The surface this nanobody covers on an Ltp family lipoprotein from Staphylococcus is made of short helices and the loops between them. Tyrosines and methionines offer nonpolar patches, while glutamates, glutamines and lysines offer partners for hydrogen bonds. All structures and binding changes described here come from computation, with nothing measured at the bench.

The target sequence: MAKSINSIYKLHTRYFITYSDTMYMSKQGIYDQLTSDSGEKFTEGNADYAMKHLKANFKENAKKKAKDYAEQQSMSKDAVYDQLVSSYGEKFTEEEAQYAVDNLDK

The starting nanobody: EVQLQASGGGLVQAGGSLRLSCAASRSITKFLTMGWYRQAPGKQRELVASITFFGSTNYPDSVKGRFAISRDNAENTVYLQMNSLKPEDTAVYYCNTRWSPGTEFWGQGTQVTVSS

The two are predicted to dock like this:
Amino acid sequence: MAKSINSIYKLHTRYFITYSDTMYMSKQGIYDQLTSDSGEKFTEGNADYAMKHLKANFKENAKKKAKDYAEQQSMSKDAVYDQLVSSYGEKFTEEEAQYAVDNLDK
Amino acid sequence: EVQLQASGGGLVQAGGSLRLSCAASRSITKFLTMGWYRQAPGKQRELVASITFFGSTNYPDSVKGRFAISRDNAENTVYLQMNSLKPEDTAVYYCNTRWSPGTEFWGQGTQVTVSS
Repeated sequence: MAKSINSIYKLHTRYFITYSDTMYMSKQGIYDQLTSDSGEKFTEGNADYAMKHLKANFKENAKKKAKDYAEQQSMSKDAVYDQLVSSYGEKFTEEEAQYAVDNLDK
Repeated sequence: EVQLQASGGGLVQAGGSLRLSCAASRSITKFLTMGWYRQAPGKQRELVASITFFGSTNYPDSVKGRFAISRDNAENTVYLQMNSLKPEDTAVYYCNTRWSPGTEFWGQGTQVTVSS
């Protein structure tokens, strides 16, 4: 039996919130993790719905992820910025990545 | 830096089973994805199992139904249960993790040899 639309929405919201708030992922990074065959395998429609109706502080996520890279991987500010914006990496926006590296020493 | 140590390989007759273990040097609770890959001589490394943070698994058709990946966050360990082994499963098996998007760490391999 298919779950109700409300139950599906609630499940997708929980996954989104966890990837955002526990793993400090970017908006695009979460979308890709939710929809990919190696990820959670959500349909694009369900992922689009979750992304459209949820808010997260992606500048704060970028800041926290930058701290993880700098501390755990011993990366320079320039390397952290590149990893944050990379289409093969975290996929943060340039604004989010710049905010993150500007606040890395604080 | 994450260090991964794969173990549990060996020689087994066709139809037999092996269980591989991959121990991580730190907590795996926040690892995005963990997986097992294999490489036979002269072939490309190929995925045989992966598992996400939420426990979603992925297997290629060649091992689906025979291999099962699981994770034990309390022991910082990922397992690969390999059943109904065939000679074509002979390879060096590697575990890896996607710590975050675009950042992977690999363990050293463990040899699995399946005799006919």

Residues are numbered sequentially along each chain, without an antibody numbering scheme. Each variant is built on the best design so far and compared with it.

What happens with a larger aromatic ring in CDR2? F53W replaces a phenylalanine that rests against the target's T18 and M23. The variant ranks worse, and the starting design stays. No reliable bound arrangement emerges, so the idea that tryptophan is too bulky here is only a guess.

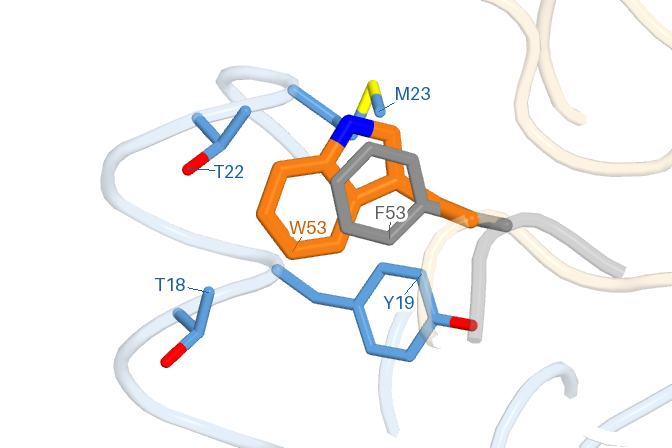
F53W beside target T18, Y19, T22 and M23, with the old side chain in gray, the new one in orange and target residues in blue. Each close-up shows one of several predicted models, with close polar atoms joined by dashes; some don't hold up in repeat predictions, and the text doesn't count them.

Does the lysine in CDR1 need its charge? K30M puts an uncharged chain of similar length where lysine leans on target T22. Predicted affinity is lower. The model cannot place this variant with confidence, which leaves the cause open.

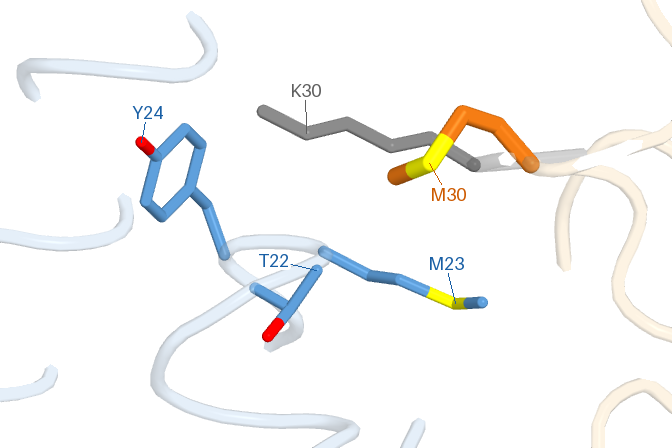
K30M with target T22, M23 and Y24.

How does an acid fare near a target lysine? T57E changes a CDR2 threonine whose backbone hydrogen-bonds to target K41. Computed binding goes down. The backbone bond survives, but no salt bridge forms. Elsewhere, binder N58 gains contact with target S38 and binder P101 loses its bond to target Q83, shifts that do not clearly explain the result.

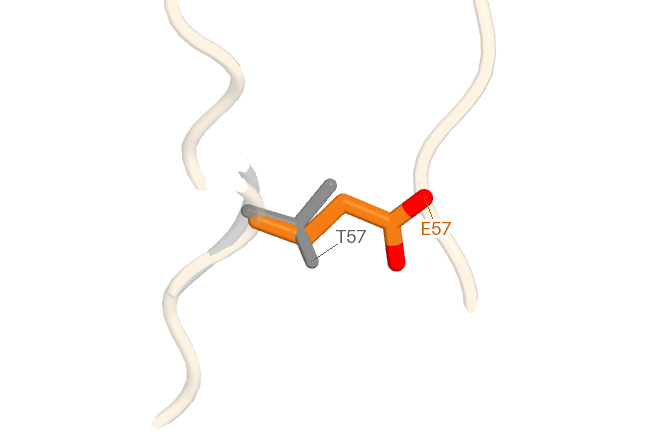
T57E, with no target residue near enough to be drawn.

What about a position that makes no lasting contact with the target? S50N lengthens such a serine in CDR2. This variant is predicted to bind more tightly, and it becomes the best design so far. The asparagine hydrogen-bonds to the backbone of target S38, probably because its amide spans a gap that serine cannot. Binder N58 takes over from T57 in bonding to target K41, while binder L32 picks up target M23 and binder E1 bonds to target Q73.

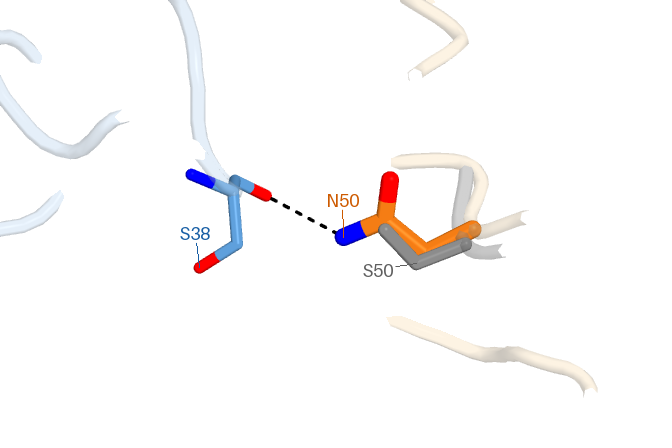
S50N with target S38.

Can a small branched side chain stand in for a ring? F54V alters the CDR2 residue that lies against target Y15, T18, Y19 and E40. The replacement is predicted to weaken binding. Valine keeps the helix contacts but loses E40, and binder E1 lets go of target Q72 and Q73. Valine may be too short to bridge the helix and the neighboring loop.

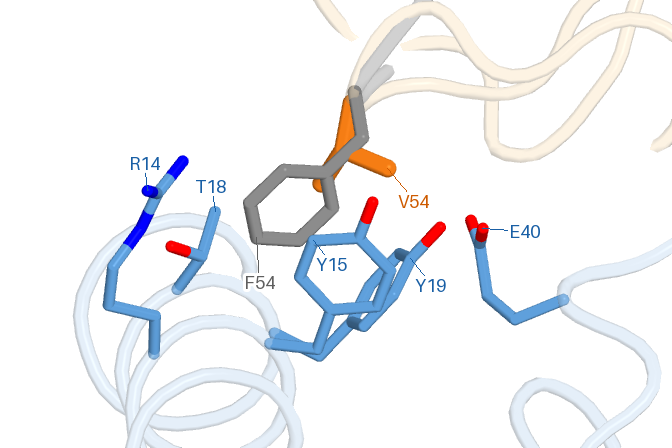
F54V among target R14, Y15, T18, Y19 and E40.

Is an amide interchangeable with a hydroxyl in CDR3? S100N replaces a serine that, in the best design so far, hydrogen-bonds to target K65 and E90. Predicted affinity is far lower. There is no trustworthy pose to inspect, though a site that suits a small hydroxyl could be too tight for asparagine.

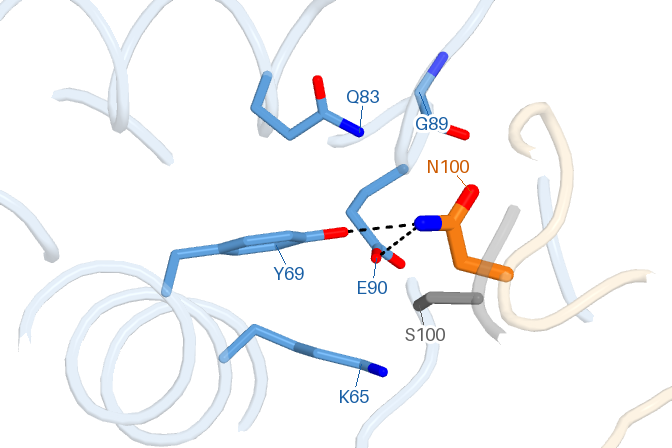
S100N with target K65, Y69, Q83, G89 and E90.

What does a hydroxyl do on the ring at the end of CDR3? F105Y modifies a phenylalanine that sits against target Q73. It ranks worse. Tyrosine hydrogen-bonds to Q73, and binder R26 bonds to Q72, but binder E1 loses its bonds to both glutamines and binder W99 loses contact with Q73. The new bond seems to come at the expense of the arrangement around it.

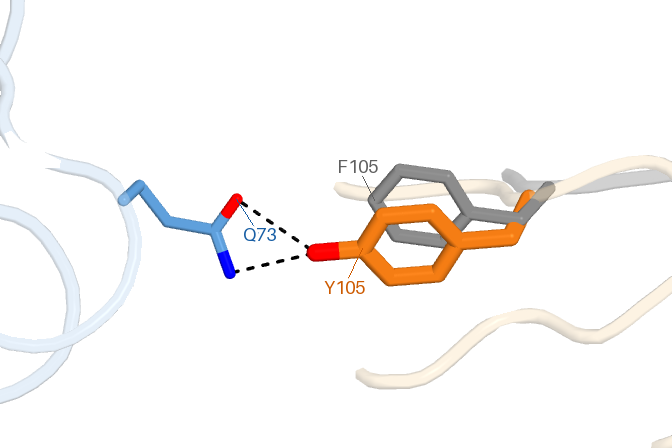
F105Y next to target Q73.

How does a negative charge behave at binder position 100? S100D puts aspartate in place of the serine bonded to target K65 and E90. Computed binding drops sharply. A salt bridge forms with K65, but the aspartate also lies close to the negative E90, and binder E1 loses its hold on the target. Repulsion may outweigh the attraction, and since neutral asparagine also fares badly, size probably matters too.

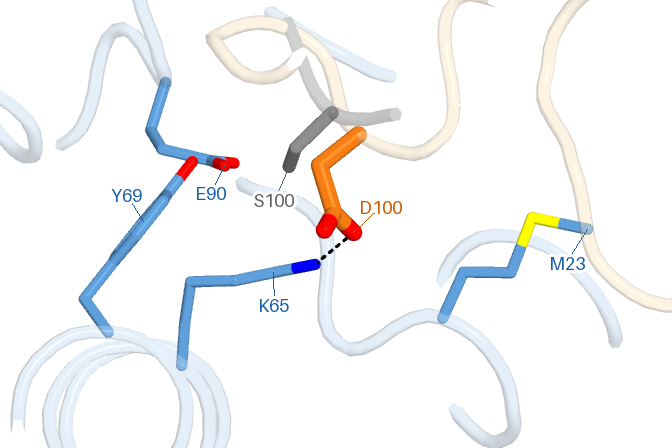
S100D with target M23, K65, Y69 and E90.

How does leucine compare with phenylalanine at binder position 54? F54L swaps out the ring that touches target Y15, T18, Y19 and E40. Predicted affinity is higher, and the replacement is carried forward alongside S50N. Leucine keeps all those partners, including the E40 that valine misses. Binder F53 gains contact with target Y19, and binder N58 bonds to the backbone of target G39. Both also happen with valine, so leucine's advantage may lie in letting the loop settle while still filling the site.

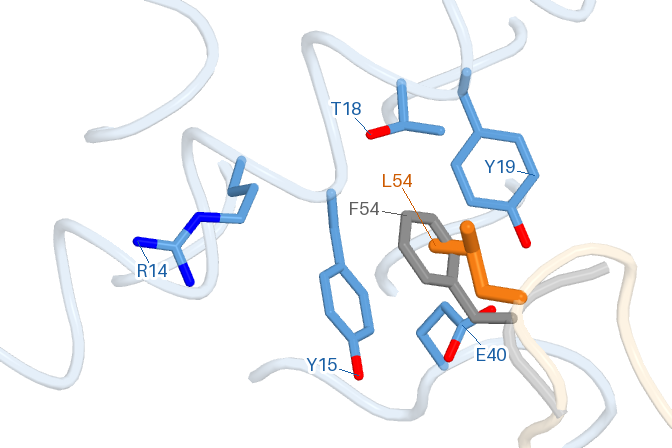
F54L among target R14, Y15, T18, Y19 and E40.

What does tryptophan do with this leucine next door? F53W now replaces a ring lying on target Y19, T22 and M23. The variant is predicted to bind much more weakly. Tryptophan keeps these contacts and adds T18, but binder N58 loses its bond to the backbone of target S38, and binder E1 its bond to target Q72. The bulky ring plausibly pushes the nanobody out of position.

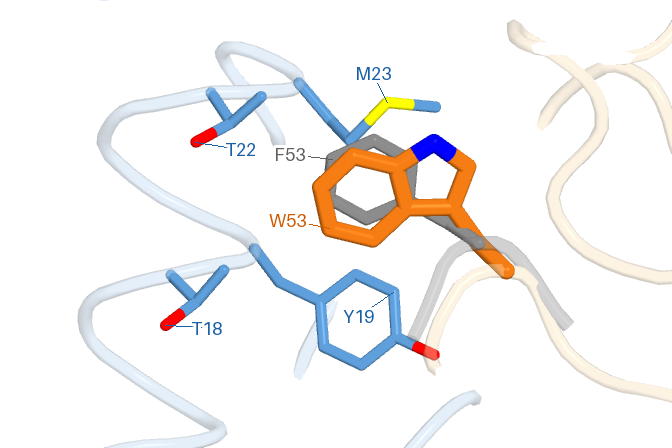
F53W against target T18, Y19, T22 and M23.

Does ring size matter in CDR3? W99F shrinks the tryptophan that spreads over target D68, Y69, Q72 and Q73. It ranks far worse. Phenylalanine finds no stable contact, binder S100 loses its bond to target K65, and binder E1 detaches from Q72 and Q73. The broad indole ring appears to anchor this side of the interface.

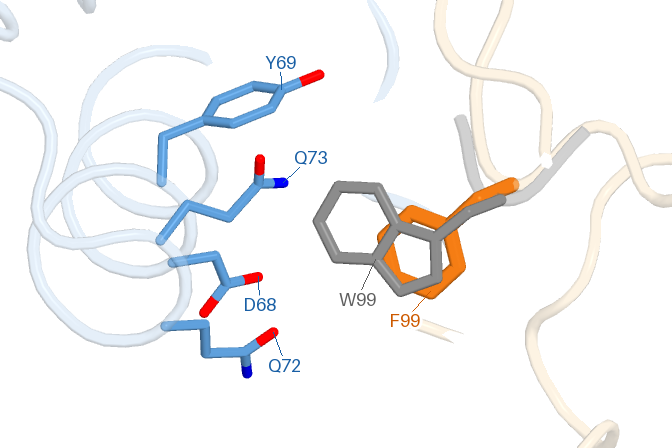
W99F with target D68, Y69, Q72 and Q73.

How does the CDR3 loop take a glutamate? P101E removes a proline that nestles against target M25 and E90 and bonds through its backbone to target Y69 and Q83. Computed binding goes down. Glutamate forms a salt bridge with target K91 and touches G89 and E90, but it gives up M25 and the original backbone bonds and comes near the target's acidic D32. That repulsion and the loss of proline's rigidity could both contribute.

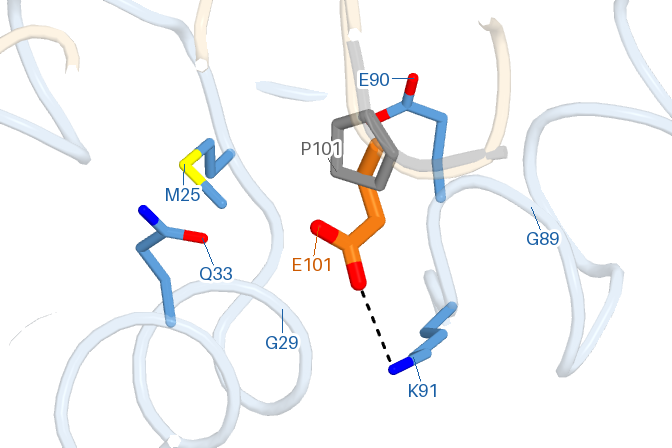
P101E with target M25, G29, Q33, G89, E90 and K91.

Does an extra methyl group count in CDR2? S56T changes a serine that hydrogen-bonds to target E40. Predicted affinity is essentially unchanged, and serine stays. Threonine makes the same bond, which suggests that the hydroxyl is what matters.

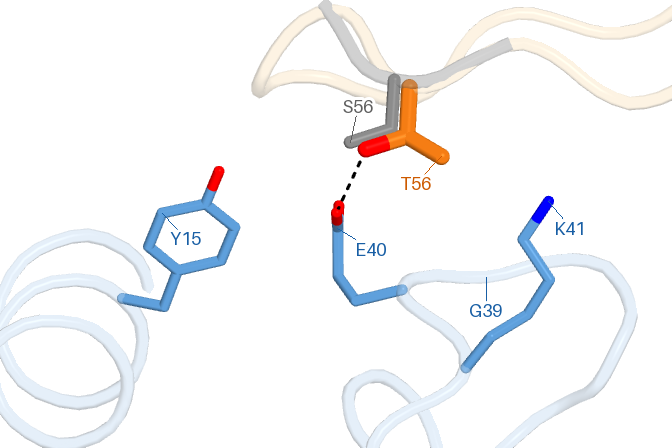
S56T with target Y15, G39, E40 and K41.

What if binder position 53 gets smaller? F53V trims the ring that covers target Y19, T22 and M23. The replacement is predicted to strengthen binding and joins S50N+F54L in the best design so far. Valine keeps Y19 and M23, while binder K30 now settles against T22 and M23. Together with the tryptophan results, this suggests a crowded spot where a compact side chain lets CDR1 approach the target.

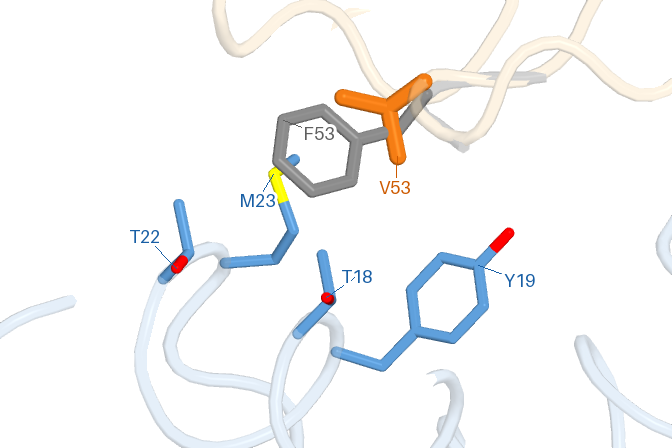
F53V with target T18, Y19, T22 and M23.

Does that valine alter the response at binder position 56? S56T again replaces the serine bonded to target E40. The variant ranks about the same and is not kept. Threonine retains the bond and also presses against E40, but the added contact apparently counts for little.

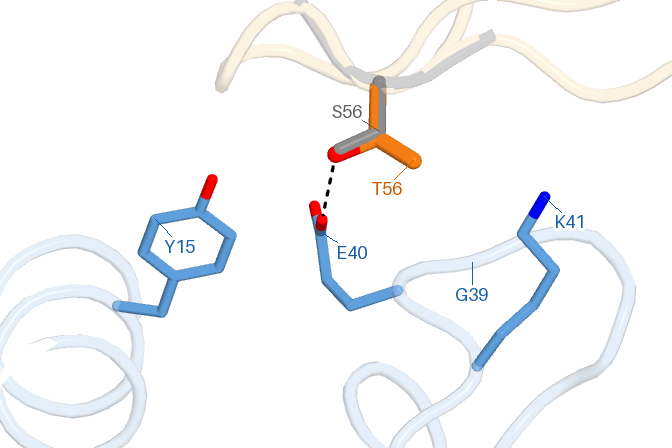
S56T beside target Y15, G39, E40 and K41.

How does a polar ring compare with lysine in CDR1? K30H replaces the side chain now resting on target T22 and M23. Computed binding holds steady, so lysine remains. Histidine touches the same residues, suggesting that lysine is not essential. The contacts do not explain why methionine ranks worse in the starting design.

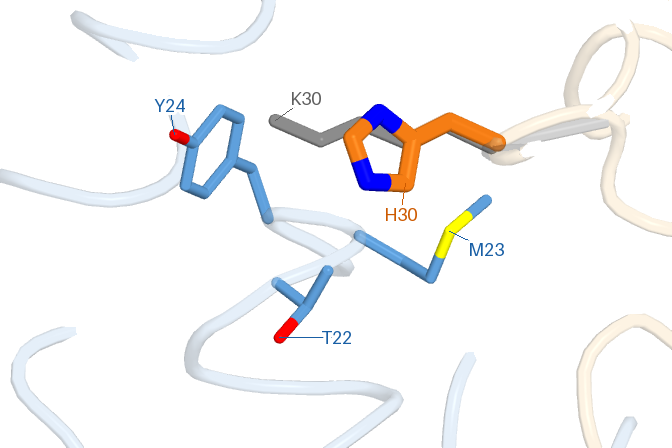
K30H with target T22, M23 and Y24.

What does glutamate do at binder position 57 in the revised CDR2? T57E now changes a threonine that only grazes target K41. Predicted affinity stays about level, and the replacement is dropped. Glutamate has no persistent partner on the target. With binder N58 holding K41, this position may matter less than it does in the starting design.

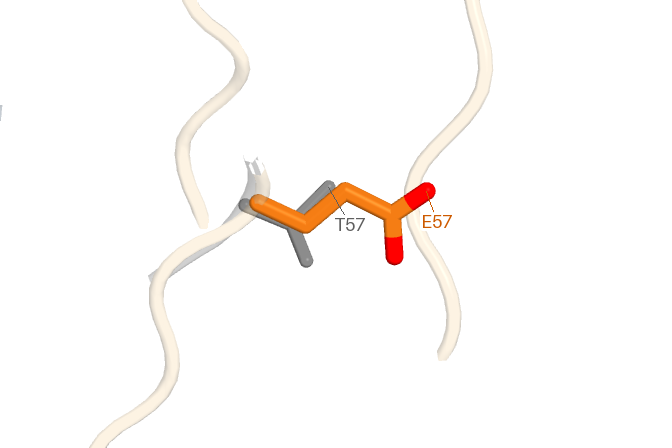
T57E, shown without target residues because none is close enough.

Can a neutral polar residue take the proline's place? P101N replaces the CDR3 residue that touches target M25 and E90 and bonds through its backbone to Q83. This variant is predicted to bind far more weakly. Asparagine hydrogen-bonds to target Y69 and touches G89 and E90, but like glutamate it loses M25 and Q83. Binder E1 and K30 shed contacts too. Proline's nonpolar ring and constrained backbone probably hold the loop in a shape that fits.

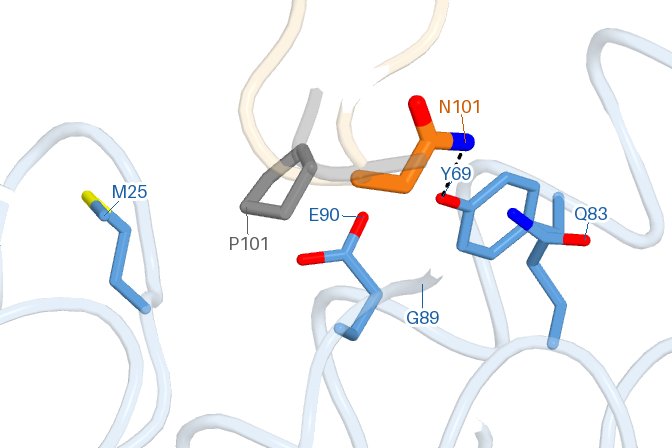
P101N with target M25, Y69, Q83, G89 and E90.

How does one glutamine pair with another? F105Q replaces the binder ring lying against target Q73. Predicted affinity is lower. The new glutamine makes no steady contact, binder E1 loses its bond to Q73, and binder W99 slips off target D68. As with tyrosine, a more polar side chain seems to unsettle the neighboring contacts.

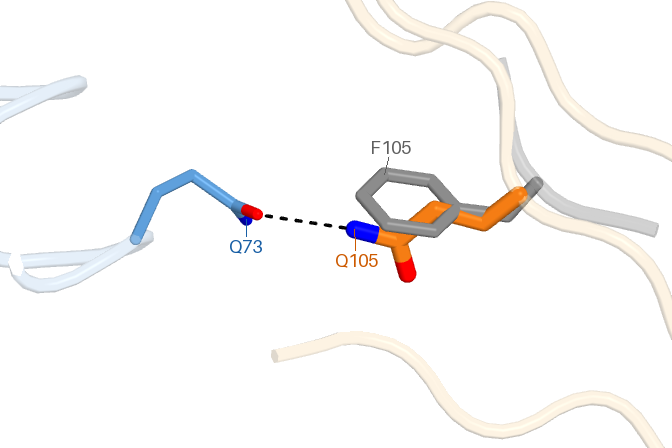
F105Q next to target Q73.

The best design overall is S50N+F53V+F54L, with every replacement in CDR2. It ranks far better than the starting nanobody, and its interface is predicted with confidence.

Its sequence: EVQLQASGGGLVQAGGSLRLSCAASRSITKFLTMGWYRQAPGKQRELVANITVLGSTNYPDSVKGRFAISRDNAENTVYLQMNSLKPEDTAVYYCNTRWSPGTEFWGQGTQVTVSS

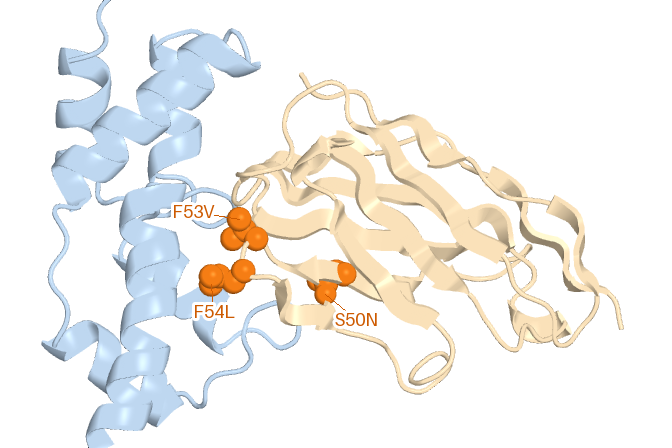
The whole final complex, with the target in pale blue, the binder in pale orange and the side chains that differ from the start as orange spheres.

So what does this target want from a binder? Over its Y15, T18, Y19 and M23, the predictions favor nonpolar side chains of carefully matched size: valine at binder position 53, leucine at 54, and L32 alongside. Along the target loop from S38 to K41, they favor neutral hydrogen-bonding groups, supplied by binder N50, T52, N58 and either serine or threonine at 56.

In CDR3, the predictions favor keeping the broad W99 on the target's D68 to Q73 stretch, the small S100 between target K65 and E90, the rigid P101 against target M25, and the nonpolar F105 on target Q73. They argue against tryptophan at binder position 53, valine at 54, a smaller ring at 99, anything larger than serine among the residues tried at 100, and polar replacements at 101 or 105. Acids near the target's D32 or E90 are also best avoided, since computed binding falls even when they form a salt bridge.